# Tuning a nanobody against a RelE/StbE family toxin

The target was an mRNA interferase toxin of the RelE/StbE family, part of a type II toxin-antitoxin system from Peptoniphilaceae. The site spanned a strand near its N-terminus and the helical surface that follows, where hydrophobic side chains sit among charged ones.

Target sequence: MRVIYSEKSLKSLKKLDKPIQKMIIHYMEKVGQLEEPRARGKALSANLRGFWRYRVSNYRIICEIDDDKLIICVVEVDHRKNIYKC

Starting nanobody: EVQLVESGGGLVQPGGSLRLSCAASGFNFDNYNSSWVRQAPGKGLEWVATIMAFLGWTDYVDSVKGRFTISRDNAKKSLYLQMNSLRAEDTAVYYCAAIDKFIITTNGNFDYRGQGTLVTVSS

Structure prediction before any mutation:
Amino acid sequence: MRVIYSEKSLKSLKKLDKPIQKMIIHYMEKVGQLEEPRARGKALSANLRGFWRYRVSNYRIICEIDDDKLIICVVEVDHRKNIYKC
Amino acid sequence: EVQLVESGGGLVQPGGSLRLSCAASGFNFDNYNSSWVRQAPGKGLEWVATIMAFLGWTDYVDSVKGRFTISRDNAKKSLYLQMNSLRAEDTAVYYCAAIDKFIITTNGNFDYRGQGTLVTVSS
């Protein structure tokens, strides 16, 4: 599958150190090359139903997967520290 | 009409240098991530380098790090590859390639690819 980044996710990535940006991008490229990209992720529920989460180091990557277009859309990139504040 | 036109290829001795150029037209060059890919005789396509439109960084295949430099000029709608310390293994047809800024890939399908320019590194 092709990996697409939303404008929001690109802005979040740009705030990160360059090595971390590369690490996240390389990880998601590998996920897109899997026969079943969902196998490496976790389905989300409640208000995020239909979305998938991946973990890369201390970061969570929230995606929407479109099987018809063969696209993984990265919609959010969050640091684990922010998650603990909820 | 979308066009990517490579130039600057040729015959060069090992240790030599070449500068490749790619002229882009017919699409919004500023909104595309740009790459160089190459195909050695009898081989598949190999990704060489990428320069990101939004994130602003560059990345290279390990075999060319420290020898090749990718750059772009948005005003001239041009992509460049400065190749130094050339080796026989760098012999290939070099292609300029572009993909939407929201897609980041070192492999796979680009939206546009040029016709290529031949680089031959030989004694």
């Amino acid at each position: 599958m092709r990996v697409i980044y939303s404008e929001k996710s690109l802005k979040s990535l740009k705030k990160l150190d360059k090595p971390i940006q590369k690490m996240i991008i390389h990880y998601m490229e590998k996920v897109g090359q899997l026969e079943e990209p969902r196998a490496r992720g976790k389905a989300l529920s409640a208000n995020l139903r239909g979305f998938w989460r991946y973990r890369v180091s201390n970061y969570r990557i929230i995606c929407e997967i479109d099987d018809d277009k063969l696209i993984i859309c990265v919609v959010e990139v969050d640091h684990r520290k922010n998650i603990y504040k909820c | 009409e979308v066009q990517l036109v490579e130039s600057g290829g040729g015959l060069v001795q090992p240790g030599g240098s070449l500068r490749l150029s790619c002229a882009a037209s017919g699409f919004n060059f500023d909104n595309y991530n740009s790459s160089w890919v190459r195909q050695a005789p009898g081989k598949g396509l190999e990704w060489v380098a990428t320069i990101m439109a939004f994130l602003g960084w560059t990345d290279y295949v390990d075999s060319v790090k420290g020898r090749f430099t990718i750059s772009r000029d948005n005003a001239k709608k041009s992509l460049y590859l400065q190749m130094n310390s050339l080796r026989a293994e760098d012999t290939a047809v070099y292609y300029c390639a572009a993909i939407d800024k929201f897609i980041i890939t070192t492999n796979g399908n680009f939206d546009y690819r040029g016709q290529g320019t031949l680089v031959t590194v030989s004694s």

The 123-residue nanobody met this site with its CDR2 and CDR3 loops. Residues are numbered sequentially along each chain, not by an antibody scheme. Each round tested one mutation on the current lead, the best design up to that point. However plausible they look, the structures and binding effects here were all computed, not measured.

## Round 1: threonine 106 to arginine

All told, the threonine 106 to arginine variant was predicted to bind more strongly. In CDR3, Thr106 had hydrogen-bonded to the target's Glu29. Arginine kept the backbone hydrogen bond, lay against the glutamate and formed a salt bridge with it. The charge pairing plausibly helped in this setting, and the variant became the current lead.

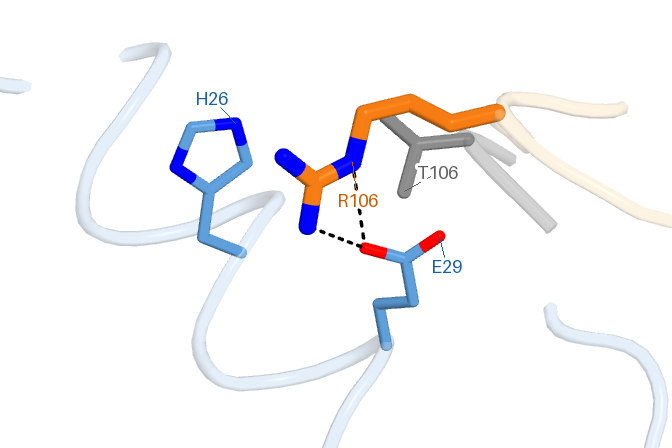
Threonine 106 to arginine beside the target's His26 and Glu29, with the old side chain gray, the new one orange and target residues blue. These views use one predicted model apiece and draw its polar contacts as dashes; some don't hold up in repeat predictions, and the text doesn't count them.

## Round 2: phenylalanine 102 to histidine

Changing phenylalanine 102 to histidine sent predicted affinity up. Either CDR3 residue made a backbone-to-backbone hydrogen bond with the target's Tyr5 and rested against Tyr5, Ser6 and Leu10. Histidine also hydrogen-bonded to the target's Glu7, which gained a salt bridge from the binder's Lys101. A polar side chain may suit this acidic neighbor better. The mutation was kept.

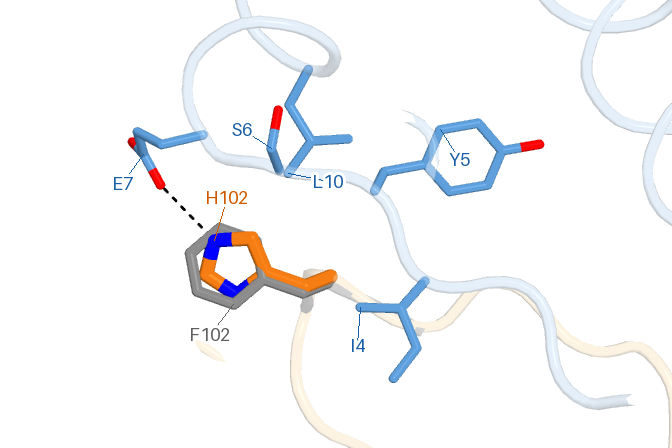
Phenylalanine 102 to histidine, with the target's Tyr5, Glu7 and Leu10.

## Round 3: leucine 55 to aspartate

The effect of leucine 55 to aspartate, judged against the current lead, was a large drop in predicted binding. In CDR2, Leu55 had nestled against the target's Leu13 and Lys14, with a backbone hydrogen bond to Lys18. Aspartate kept only Lys14 and added a hydrogen bond to Gln21, while the binder's Phe54 lost much of its hold. A charge probably fitted this hydrophobic patch poorly, and leucine stayed.

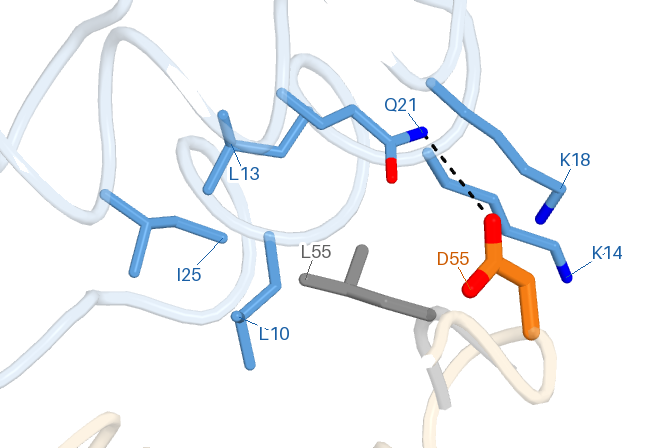
Leucine 55 to aspartate, with the target's Leu13, Lys14, Lys18 and Gln21.

## Round 4: tryptophan 57 to aspartate

For tryptophan 57 to aspartate, the expected effect on affinity was severely detrimental. This CDR2 tryptophan had covered the target's Lys18, Lys22 and Ile25 and hydrogen-bonded to Gln21. The variant could not be placed reliably on the target and was dropped. Losing the broad ring is a likely cause, though only an inference.

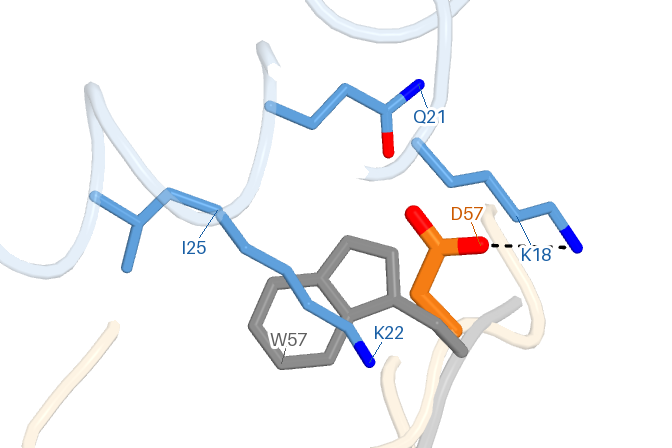
Tryptophan 57 to aspartate, with the target's Lys18, Gln21, Lys22 and Ile25.

## Round 5: isoleucine 104 to tyrosine

Applied to this binder, isoleucine 104 to tyrosine was predicted to improve binding greatly. In CDR3, Ile104 had touched the target's Tyr5 and Ile25. Tyrosine left Tyr5 and stretched across Ile25, His26 and Glu29, suggesting that a large ring fitted this helical face well. Although the binder's Leu55 lost its backbone hydrogen bond to the target's Lys18, the variant became the current lead.

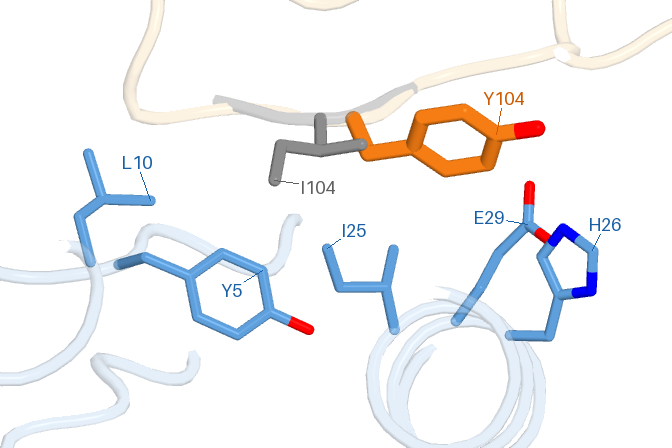
Isoleucine 104 to tyrosine, with the target's Tyr5, Ile25, His26 and Glu29.

## Round 6: aspartate 59 to asparagine

The aspartate 59 to asparagine mutant looked like a step backward in predicted binding. Both versions of this CDR2 residue hydrogen-bonded to the target's His26, so the contacts did not explain the loss. Aspartate's negative charge may have mattered near the target's Lys22. Asp59 stayed.

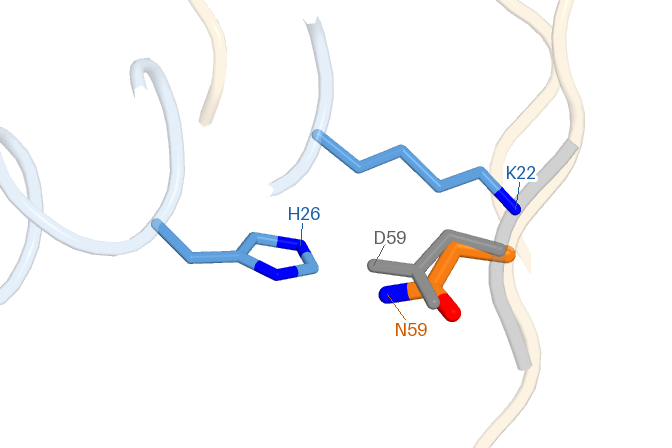
Aspartate 59 to asparagine, with the target's Lys22 and His26.

## Round 7: aspartate 59 to arginine

Overall, the aspartate 59 to arginine variant was predicted to bind far more weakly. Asp59 had bonded to the target's His26, but the variant's model was too uncertain to say what replaced that contact. A long, positive side chain may have been unwelcome near the target's lysines. The mutation was discarded.

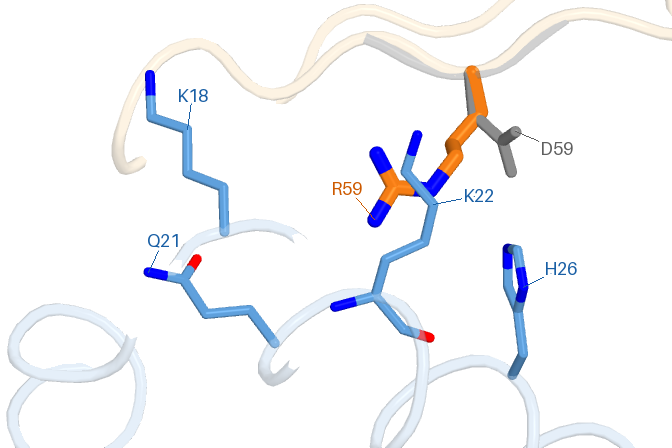
Aspartate 59 to arginine, laid onto the earlier design's pose, with the target's Lys18, Gln21, Lys22 and His26.

## Round 8: asparagine 109 to histidine

Changing asparagine 109 to histidine left predicted affinity about flat. This CDR3 position made a backbone hydrogen bond to the target's Arg2 before and after, which may be why the side chain mattered little. The current lead kept asparagine.

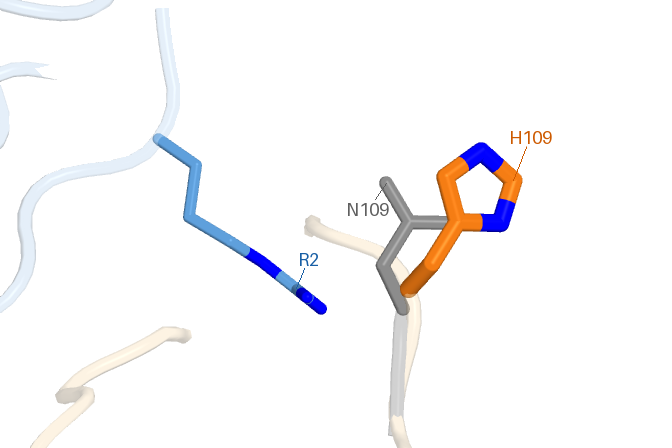
Asparagine 109 to histidine, with the target's Arg2.

## Round 9: tyrosine 104 to phenylalanine

The effect of tyrosine 104 to phenylalanine on modelled binding was roughly neutral. Phenylalanine covered the same target residues, Ile25, His26 and Glu29, suggesting that the ring did the work and the hydroxyl added little. Tyrosine remained.

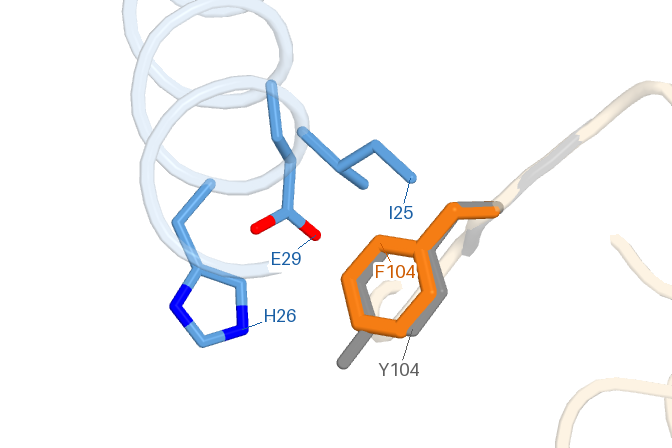
Tyrosine 104 to phenylalanine, with the target's Ile25, His26 and Glu29.

## Round 10: threonine 105 to asparagine

For threonine 105 to asparagine, no real effect on affinity was expected. This CDR3 threonine had hydrogen-bonded to the target's Glu29 in the starting design, but only grazed it in the current lead. Asparagine found no lasting contact, and apparently little was lost. Threonine stayed.

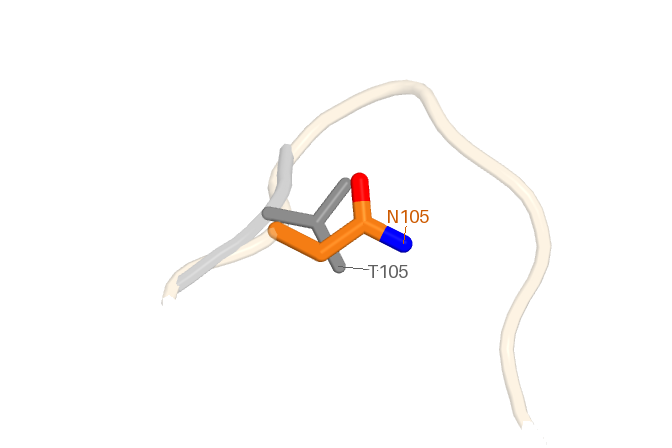
Threonine 105 to asparagine, with no target residue close enough to be drawn.

## Round 11: arginine 106 to tyrosine

In this binder, arginine 106 to tyrosine was predicted to harm binding badly. Tyrosine gave up the salt bridge to the target's Glu29 and instead leaned on His26 and hydrogen-bonded to it. Meanwhile, the binder's Tyr104 traded the target's His26 and Glu29 for Tyr5 and Leu10. The tyrosines may have competed for the same surface. Arginine was retained.

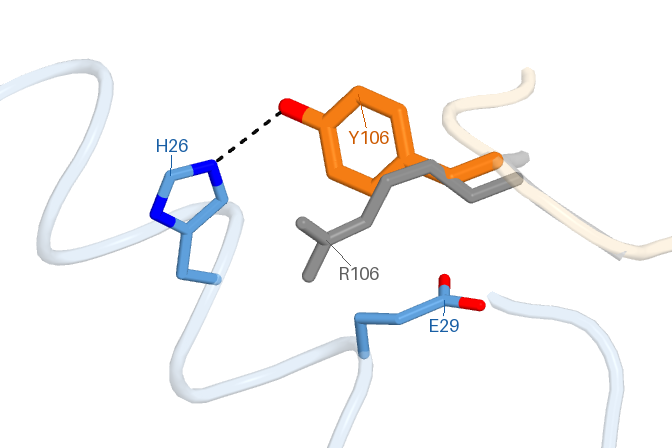
Arginine 106 to tyrosine, with the target's His26 and Glu29.

## Round 12: histidine 102 to arginine

Honestly, the histidine 102 to arginine mutant looked like a wash in the predictions. Arginine lost histidine's contacts with the target's Glu7 and Leu10, picked up Ile4, and kept the packing and backbone pairing with Tyr5. The hydrogen bond to Glu7 therefore seemed replaceable. Histidine stayed.

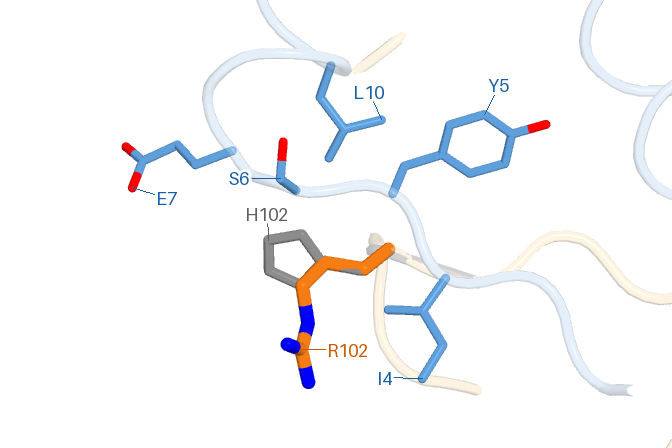
Histidine 102 to arginine, with the target's Ile4, Tyr5, Glu7 and Leu10.

## Round 13: aspartate 59 to glycine

All told, the aspartate 59 to glycine variant was computed to bind far more weakly. The hydrogen bond to the target's His26 vanished, and no stable contact replaced it. Like asparagine and arginine, glycine removed the negative charge, supporting a role for the acid. Aspartate held its place.

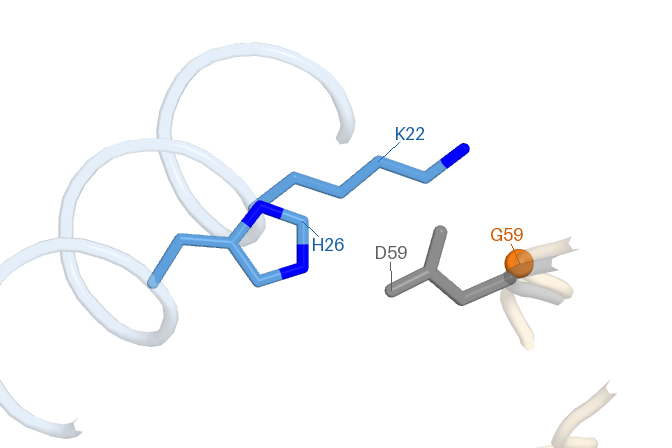
Aspartate 59 to glycine, with the target's Lys22 and His26.

## Round 14: tyrosine 104 to histidine

Judged against the current lead, tyrosine 104 to histidine reduced predicted binding. Histidine still touched the target's Ile25 but lost His26 and Glu29, while the binder's Arg106 settled against Glu29. The smaller, more polar ring probably covered the helix less well, and it was not adopted.

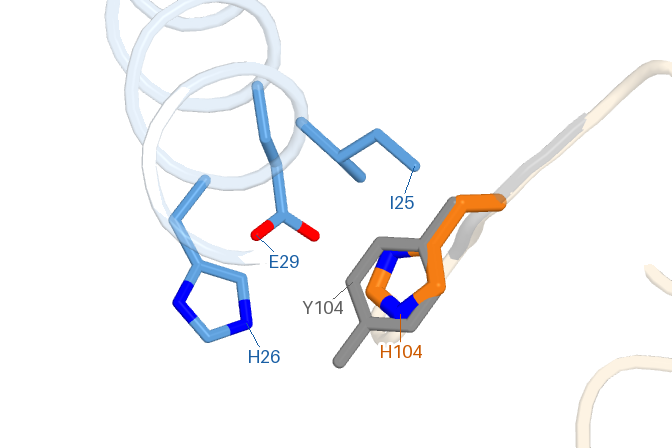
Tyrosine 104 to histidine, with the target's Ile25, His26 and Glu29.

## Round 15: arginine 106 to threonine

For arginine 106 to threonine, the expected effect on affinity was negligible. Threonine replaced the salt bridge to the target's Glu29 with hydrogen bonding and packing. This reversed round 1 without giving back its gain, which the contacts did not fully explain. Perhaps arginine mattered less once the binder's Tyr104 also reached that glutamate. The current lead kept arginine.

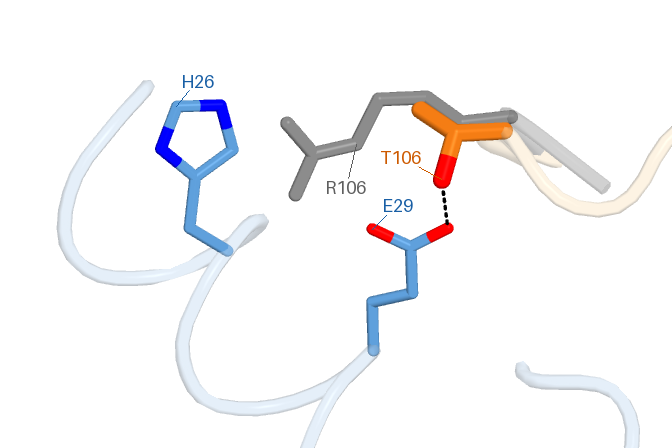
Arginine 106 to threonine, with the target's His26 and Glu29.

## Round 16: phenylalanine 54 to tyrosine

Applied to this binder, phenylalanine 54 to tyrosine was predicted to be about neutral. In CDR2, Phe54 had lain against the target's Leu10, Lys11 and Lys14, with a backbone hydrogen bond to Lys14. Tyrosine preserved all but the Lys11 contact, so either ring seemed adequate. Phenylalanine remained.

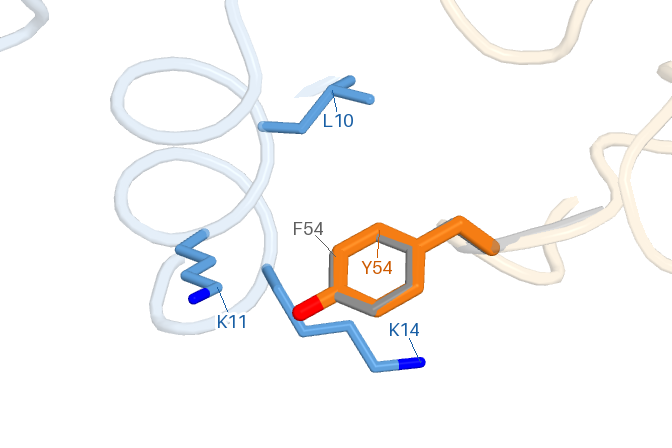
Phenylalanine 54 to tyrosine, with the target's Leu10, Lys11 and Lys14.

## Round 17: phenylalanine 54 to serine

Changing phenylalanine 54 to serine brought predicted affinity down. Where the ring had spanned the target's Leu10, Lys11 and Lys14, serine merely brushed Lys14. It was probably too small to cover the leucine and the lysines' hydrocarbon stems, and it was set aside.

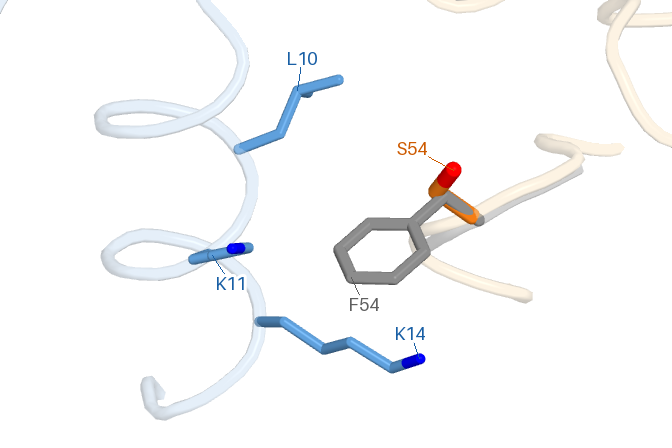
Phenylalanine 54 to serine, with the target's Leu10, Lys11 and Lys14.

## What the predictions favored

The best design was the lead from round 5, combining threonine 106 to arginine, phenylalanine 102 to histidine and isoleucine 104 to tyrosine. It had a confidently modelled interface and was predicted to bind far better than the start.

Final nanobody: EVQLVESGGGLVQPGGSLRLSCAASGFNFDNYNSSWVRQAPGKGLEWVATIMAFLGWTDYVDSVKGRFTISRDNAKKSLYLQMNSLRAEDTAVYYCAAIDKHIYTRNGNFDYRGQGTLVTVSS

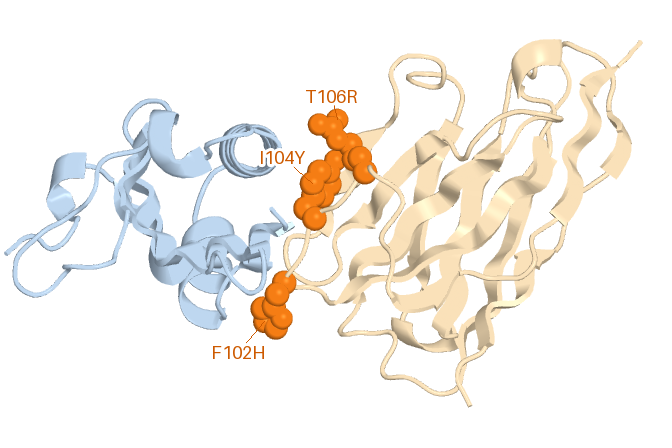
The whole final complex, with the target pale blue, the binder pale orange and side chains that differ from the start as orange spheres.

In CDR2, the predictions favored an aromatic ring at 54, a hydrophobic leucine at 55 and a broad tryptophan at 57, together covering the target's Leu10, Leu13, Ile25 and nearby lysines. At 59, facing the target's His26, aspartate beat every replacement tried.

In CDR3, they favored tyrosine or phenylalanine at 104, lying across the target's Ile25, His26 and Glu29. Histidine or arginine served at 102, pairing through the backbone with the target's Tyr5. Position 106 did best engaging the target's Glu29, through arginine or, in the final setting, threonine. Positions 105 and 109 each tolerated the one swap tested.

The predictions argued most strongly against aspartate at binder positions 55 or 57, arginine or glycine at 59, and tyrosine at 106. Serine at 54, asparagine at 59 and histidine at 104 carried smaller but clear costs. Although the site was rich in lysines, an acid was no substitute for the hydrophobic side chains lying against them.